User: The target is the transcriptional regulator MraZ from a Spirochaetales bacterium.

Target sequence: MLTGEYRAALDEKGRILIPTKLRTEIQGETMVLTKGPDRCLWLFSSPRWEVFSRTVQESVGMFSPRDLMIQRRIIGSALEVEIDKAGRIGVSALLREHAGLLKDCIVVGIRNFLELWDEQTYTAYQKLADEQMPDLVQNLTIPWPKE

Starting minibinder: SPNRPLTEEEEVALTIAIFLVRFFRREGLSDEEIEDEMERFLESGNLDPDFAADIRKFYKELMR

The two are predicted to dock like this:
Amino acid sequence: MLTGEYRAALDEKGRILIPTKLRTEIQGETMVLTKGPDRCLWLFSSPRWEVFSRTVQESVGMFSPRDLMIQRRIIGSALEVEIDKAGRIGVSALLREHAGLLKDCIVVGIRNFLELWDEQTYTAYQKLADEQMPDLVQNLTIPWPKE
Amino acid sequence: SPNRPLTEEEEVALTIAIFLVRFFRREGLSDEEIEDEMERFLESGNLDPDFAADIRKFYKELMR
């Protein structure tokens, strides 16, 4: 189970190091990077992406503008990435623009996927998240279940 | 048991609920509008009823 908040740097080639603790929980070296629901990115292992994306595709109708927006956001933005020997992934310019990534980033382990944030954006998001989803957000950042 | 590990199906249901609630809030929908959209999503899919119930349980917890 992925957990924890980690500082990371985006290098001049657009690569970010996946924290060692999170890498030991990830099986394989091919992953999928997509736009998150906020100004962030979501990173899945290939098996988790396959289940998640299939469920979204099967559940989304054809006649709602929001359904099409969801499909475009999740499926249409997804890119396969590889973790290199140093433990880094490349983040495309389009995905960096979506999340507003600068040098200082935060990587968050959330059970079965990672979130990638610009540090300043993440600080603002934490304030908003405490106002909107206090109980379950706490559970997502702590190993579950307890006892 | 309230503290048991989630099954793989429950983990996917939670992930979908997290994405959609956060996405709709970012789009500016009210809680009432989000509930309407979530129920439409659950009704329009070919989801197993138990899986849909898991998504419903999780999205309602997210919105408390």

Reply: All structures and binding effects here, however believable, are computed rather than measured.

User: What happens if the binder's first helix takes isoleucine 18 to valine and arginine 22 to glutamate, and its second takes glutamate 37 to aspartate?

Reply: The predicted effect is strongly negative. Arg22 forms salt bridges with target Asp38 and Glu115, whereas Glu22 puts a negative charge beside Asp38, probably causing repulsion. The other two positions keep their partners.

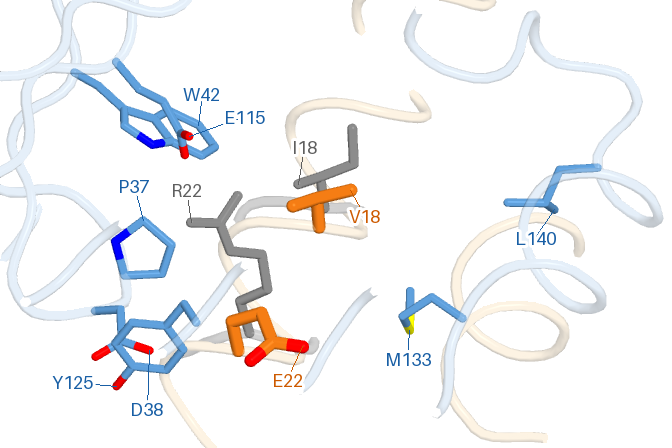
Arginine 22 to glutamate and isoleucine 18 to valine near target Asp38, Glu115 and Trp42, with old side chains gray, new ones orange and target residues blue. Here and below, any dashes link polar atoms that lie close in one sampled model; the text goes by what most predictions agree on, which may be fewer bonds.

User: What about proline 5 to tyrosine, phenylalanine 23 to leucine and arginine 25 to leucine?

Reply: Predicted binding is essentially unchanged, so the baseline stays. The binder shifts, and Leu23 keeps target Met69 but loses Ile70 and Arg73. Loop residue Tyr5 reaches the target's Trp144 and Lys146, perhaps compensating.

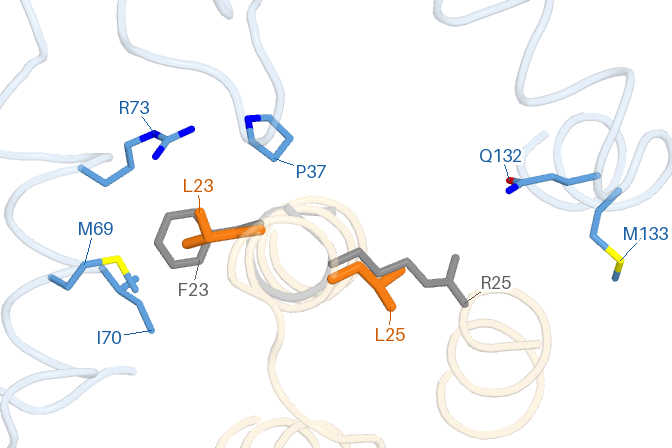
Phenylalanine 23 to leucine and arginine 25 to leucine, with target Met69, Ile70 and Arg73.

User: And glutamate 8 to leucine, phenylalanine 19 to leucine and glutamate 27 to leucine?

Reply: This design is predicted to bind worse. Leu8 cannot keep the salt bridge to target Arg48, and Leu19 loses target Gly36, possibly underfilling the hydrophobic patch around it. Leu27 settles against target Met69.

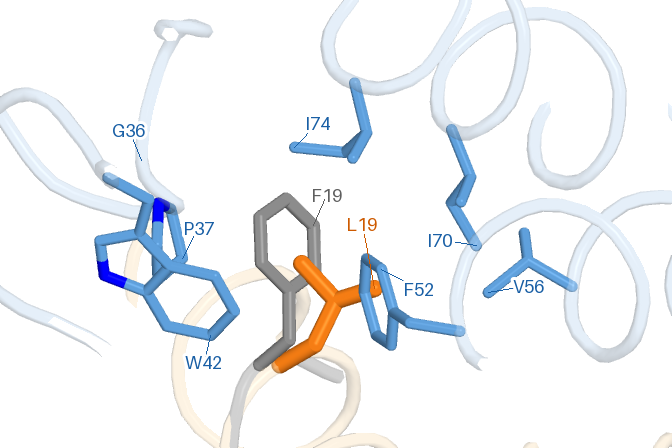
Phenylalanine 19 to leucine among target Gly36, Pro37, Trp42 and Phe52.

User: How do phenylalanine 24 to tyrosine and aspartate 31 to serine fare?

Reply: They are predicted to strengthen binding, and both enter the baseline. Tyr24 lies against target Arg66 and Ile70 just as phenylalanine does, and position 31, in the second helix, has no lasting target contact either way. The contacts leave the gain unexplained.

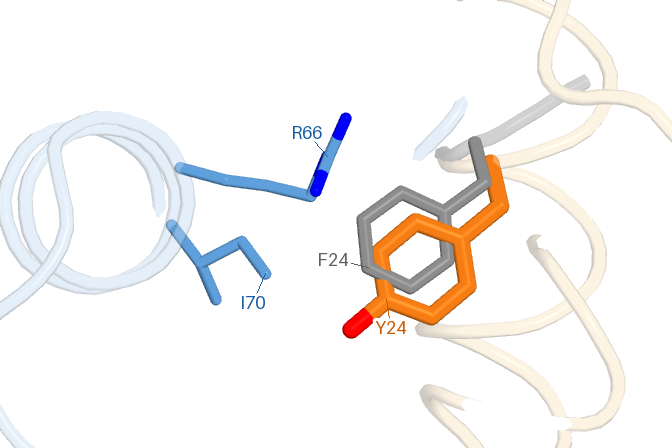
Phenylalanine 24 to tyrosine beside target Arg66 and Ile70.

User: What of valine 12 to alanine, isoleucine 16 to valine and phenylalanine 19 to tryptophan?

Reply: The predicted effect is positive, and all three carry forward. Trp19 keeps phenylalanine's contacts, adds target Ile70 and hydrogen bonds to the backbone of target Lys35, which its ring NH makes possible. Ala12 loses target Thr55, while Val16 retains Phe52, Thr55 and Val56. The smaller neighbors may help the helix settle, but credit cannot be divided.

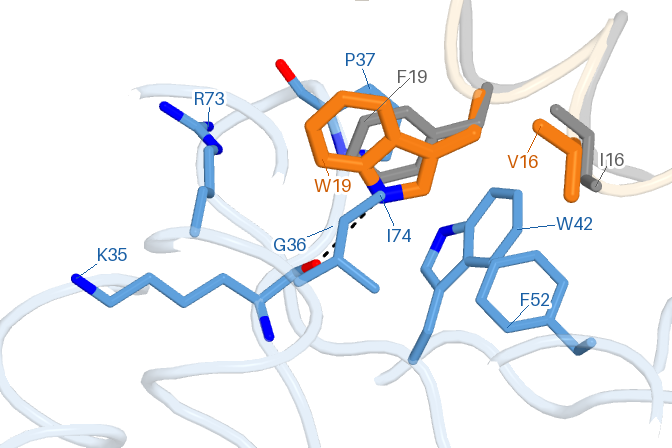
Phenylalanine 19 to tryptophan and isoleucine 16 to valine, with target Lys35, Trp42 and Phe52.

User: Suppose we take glutamate 8 to lysine, arginine 22 to isoleucine and glycine 45 to lysine?

Reply: Binding is predicted to stay level, and none is kept. Ile22 still meets target Pro37 but gives up the salt bridges, so these appear dispensable in this combination. Lys45 gains target Thr55, possibly offsetting the loss, while position 8 stays peripheral.

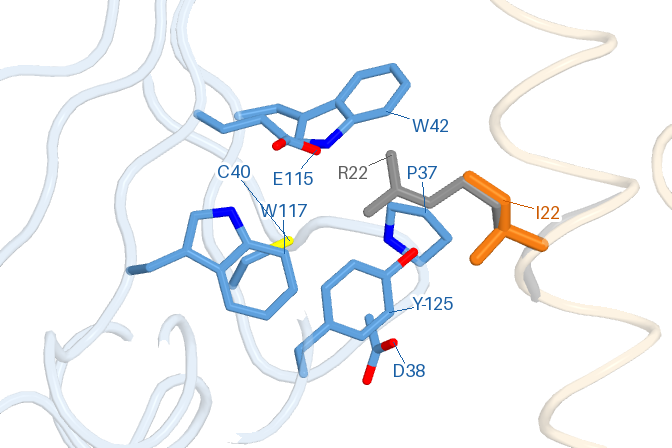
Arginine 22 to isoleucine near target Pro37, Asp38 and Glu115.

User: What about leucine 6 to asparagine, glutamate 11 to arginine and arginine 64 to glutamate?

Reply: The predicted effect is neutral. Position 11 trades a salt bridge with target Arg111 for contact with Asn112 and Pro145, and brings positive charge near target Arg48. These changes may cancel. Asn6 and Glu64 form no stable contacts.

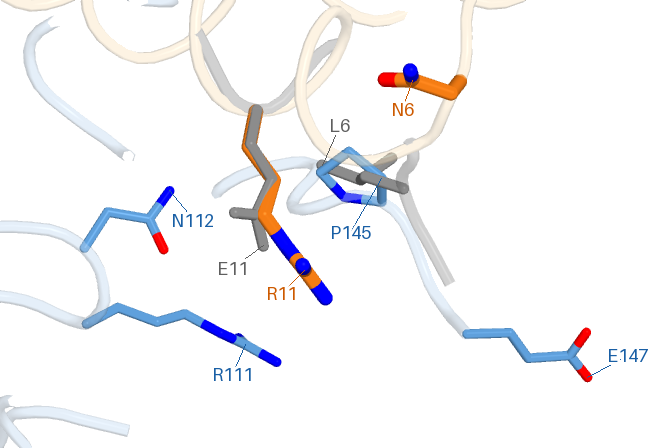
Glutamate 11 to arginine and leucine 6 to asparagine near target Arg111, Asn112 and Pro145.

User: And valine 16 to isoleucine, leucine 20 to isoleucine and arginine 22 to isoleucine?

Reply: These are predicted to weaken binding sharply. Ile20 loses target Val60, Ile22 lacks the salt bridges, and binder Thr15 loses its hydrogen bond to target Asn112. Since Ile22 is tolerated in another combination, altered packing at 16 and 20 probably contributes.

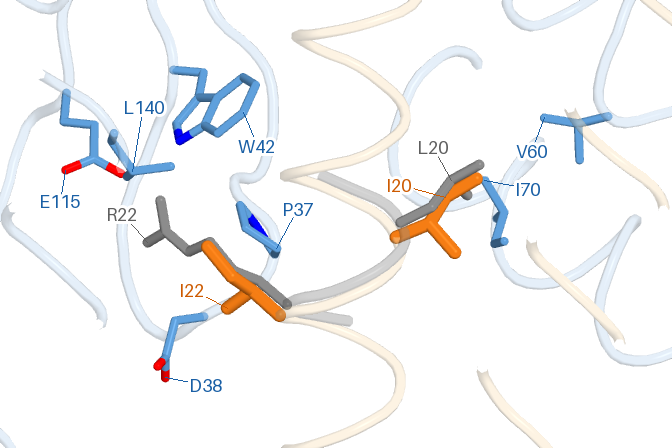
Arginine 22 to isoleucine and leucine 20 to isoleucine, with target Asp38, Glu115, Val60 and Ile70.

User: How about glutamate 9 to tyrosine, arginine 22 to histidine and glutamate 61 to isoleucine?

Reply: The design is predicted to bind worse. His22, shorter and mostly uncharged, keeps target Pro37 without the salt bridges, while Tyr9 and Ile61 add little contact. The binder also shifts away from target Val56 and Val60, which may matter as much.

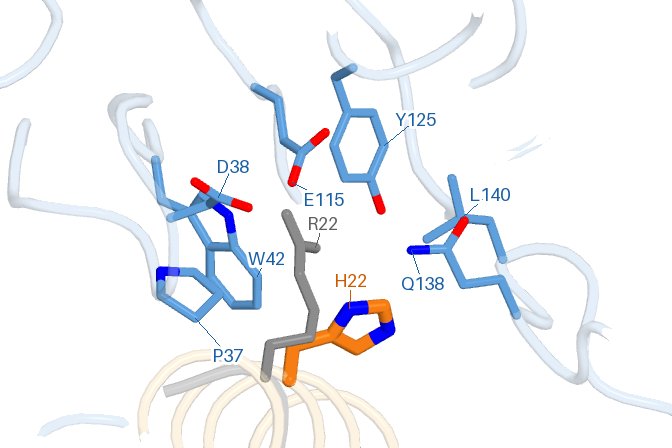
Arginine 22 to histidine near target Pro37, Asp38 and Glu115.

User: What comes of leucine 14 to tyrosine, phenylalanine 23 to tyrosine and arginine 25 to glutamate?

Reply: A large negative effect is predicted. Tyr14 gains a backbone hydrogen bond and contacts along target Pro143 to Pro145, but Tyr23 loses target Pro37 and Met69, and the shifted binder again leaves Val56 and Val60. Contacts with the target's tail seem a poor exchange for central packing.

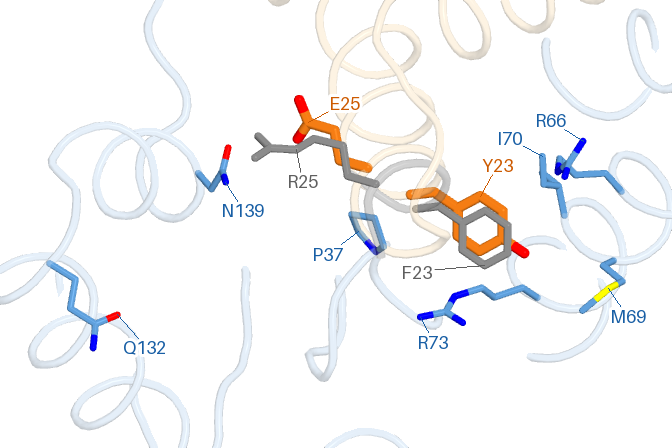
Phenylalanine 23 to tyrosine and arginine 25 to glutamate, with target Pro37, Met69 and Asn139.

User: And valine 16 to isoleucine with serine 31 to aspartate and lysine 57 to alanine?

Reply: Together they are predicted to weaken binding. Ile16 keeps valine's partners, yet binder Leu20 loses target Val60, so the extra carbon may nudge the helix. Asp31 and Ala57 make no lasting contact, though indirect effects remain possible.

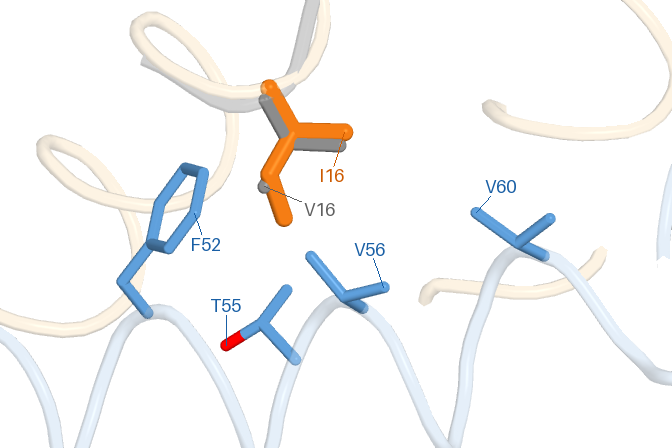
Valine 16 to isoleucine, with target Phe52, Thr55, Val56 and Val60.

User: What about arginine 25 to lysine, serine 44 to isoleucine and leucine 47 to phenylalanine?

Reply: This design is predicted to bind better and becomes the baseline. In the second helix, Ile44 gives up a backbone hydrogen bond to target Ser59 but still rests against it, and loop residue Phe47 grazes the same serine. Lys25 has no regular partner. Extra nonpolar cover may help, though the contacts explain little.

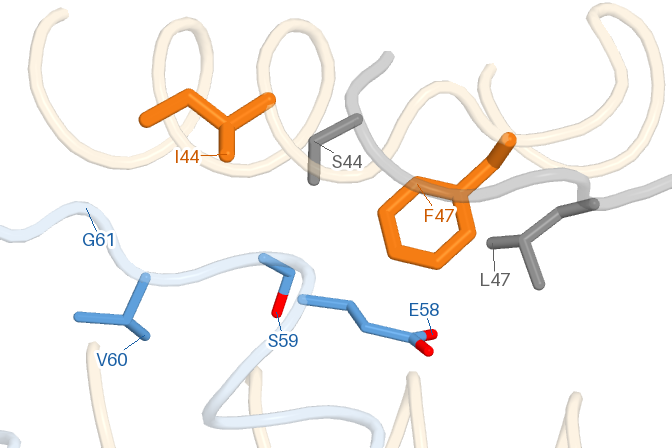
Serine 44 to isoleucine and leucine 47 to phenylalanine near target Ser59 and Val60.

User: How do glutamate 11 to lysine, arginine 40 to leucine and phenylalanine 47 to valine do?

Reply: Their predicted effect is negative. Leu40 loses the salt bridge to target Asp67, and Val47 no longer reaches target Ser59. Lys11 approaches the target's positive Arg48, but arginine is tolerated at 11, so the other losses are likelier causes.

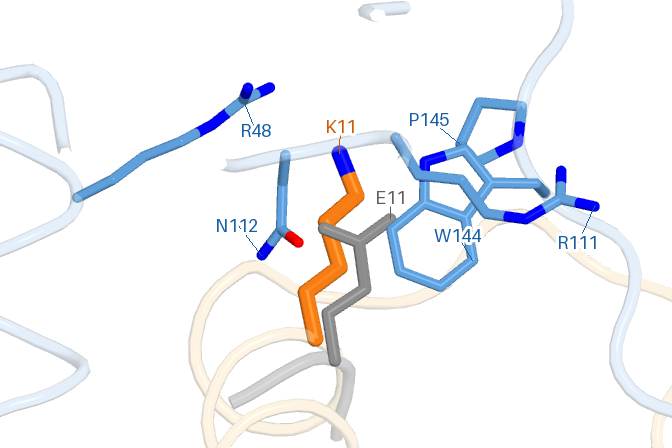
Glutamate 11 to lysine near target Arg48, Trp144 and Pro145.

User: And leucine 6 to histidine with glutamate 9 to arginine?

Reply: Predicted binding holds steady, as does the baseline. These formerly marginal positions gain partners, His6 meeting target Pro145 and Arg9 forming a salt bridge with target Glu58. Binder Thr15 loses its hydrogen bond to target Asn112, perhaps erasing any benefit.

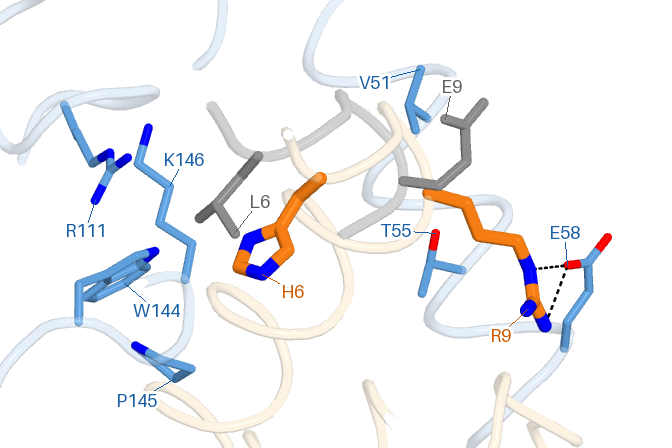
Leucine 6 to histidine and glutamate 9 to arginine, with target Pro145 and Glu58.

User: What about threonine 15 to asparagine, valine 16 to tryptophan and tryptophan 19 to valine?

Reply: The design is predicted to bind far worse, in a different pose. Trp16 takes over much of Trp19's site around target Pro37 and Trp42, without the Lys35 hydrogen bond. Asn15 leaves the target's aromatic residues for Asp67 and Ile70. The order of large and small side chains seems to set how the helix docks.

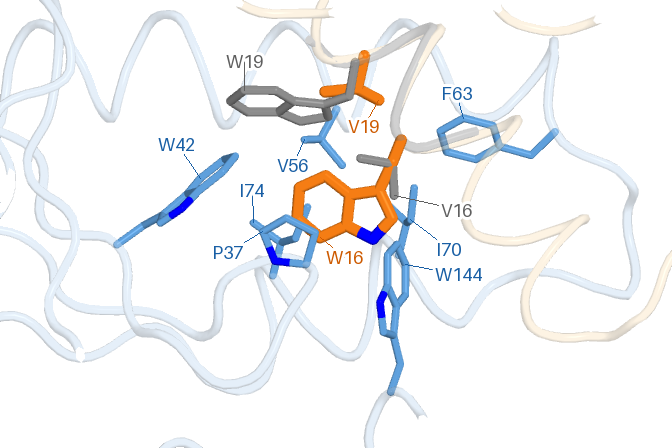
Tryptophan 19 to valine and valine 16 to tryptophan near target Pro37, Trp42 and Val56, with the old binder overlaid on the new pose.

User: And phenylalanine 58 to lysine with arginine 64 to glutamine?

Reply: No appreciable change in binding is predicted, and neither is kept. Lys58, in the third helix, loses phenylalanine's contact with target Leu140, suggesting that it contributes little. Position 64 has no partner before or after.

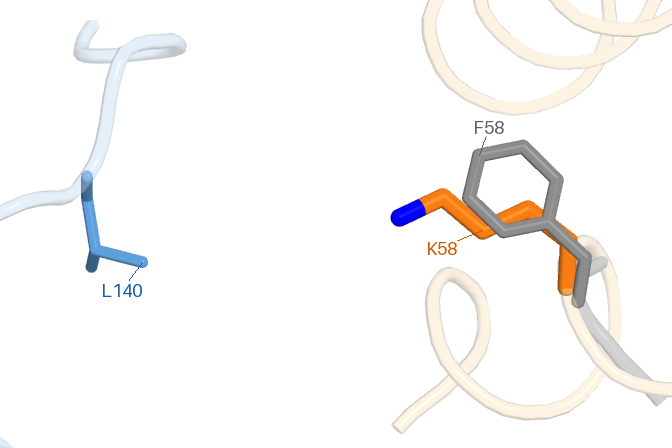
Phenylalanine 58 to lysine beside target Leu140.

User: What happens with lysine 25 to arginine and phenylalanine 41 to glutamate?

Reply: The pair is predicted to weaken binding. Glu41 still touches target Ser59, but replaces a nonpolar ring with negative charge near target Asp67. That repulsion plausibly outweighs Arg25's new contact with target Met133.

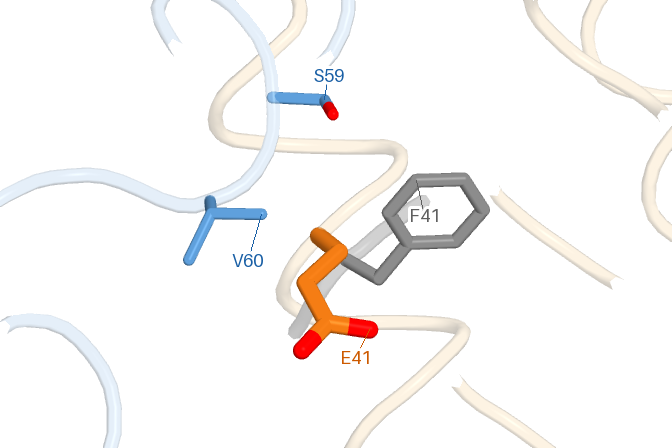
Phenylalanine 41 to glutamate beside target Ser59 and Val60.

User: Which design is best overall, and what does this target want?

Reply: The best carries Ala12, Val16, Trp19, Tyr24, Lys25, Ser31, Ile44 and Phe47. It is predicted to bind far better than the start, with a confidently modelled interface.

Final sequence: SPNRPLTEEEEAALTVAIWLVRFYKREGLSSEEIEDEMERFLEIGNFDPDFAADIRKFYKELMR

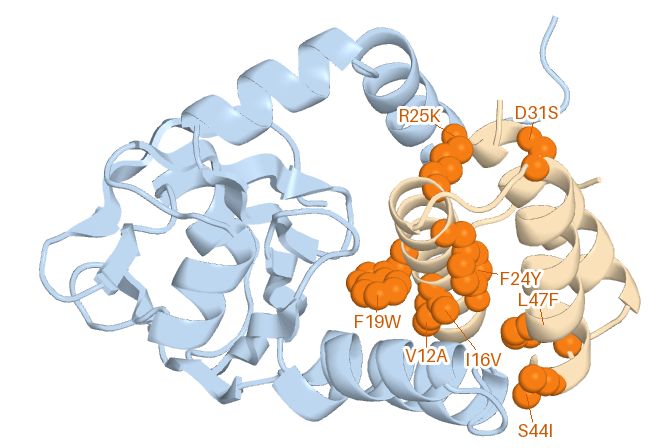
The final complex, with the target pale blue, the binder pale orange and side chains that differ from the start as orange spheres.

The predictions favor a largely hydrophobic face on the binder's first helix, centered on a large aromatic at 19, ideally tryptophan, which can hydrogen bond to the target's Lys35 backbone. Around it they favor compact Ala12 and Val16 against the target's Val51 to Val56 stretch, Thr15 by target Trp42 and Asn112, and Leu20, Phe23 and Tyr24 around target Ile70.

Binder Arg22 suits the target's acidic Asp38 and Glu115, though it is sometimes replaceable, and Arg40 suits target Asp67. Nonpolar side chains at binder positions 41, 44 and 47 are favored near target Ser59. Because the mutations come in groups, these individual preferences are inferences.

The predictions argue against acidic residues at 22 or 41, more bulk at 16 and less at 19, and they show no reward for chasing the target's tail.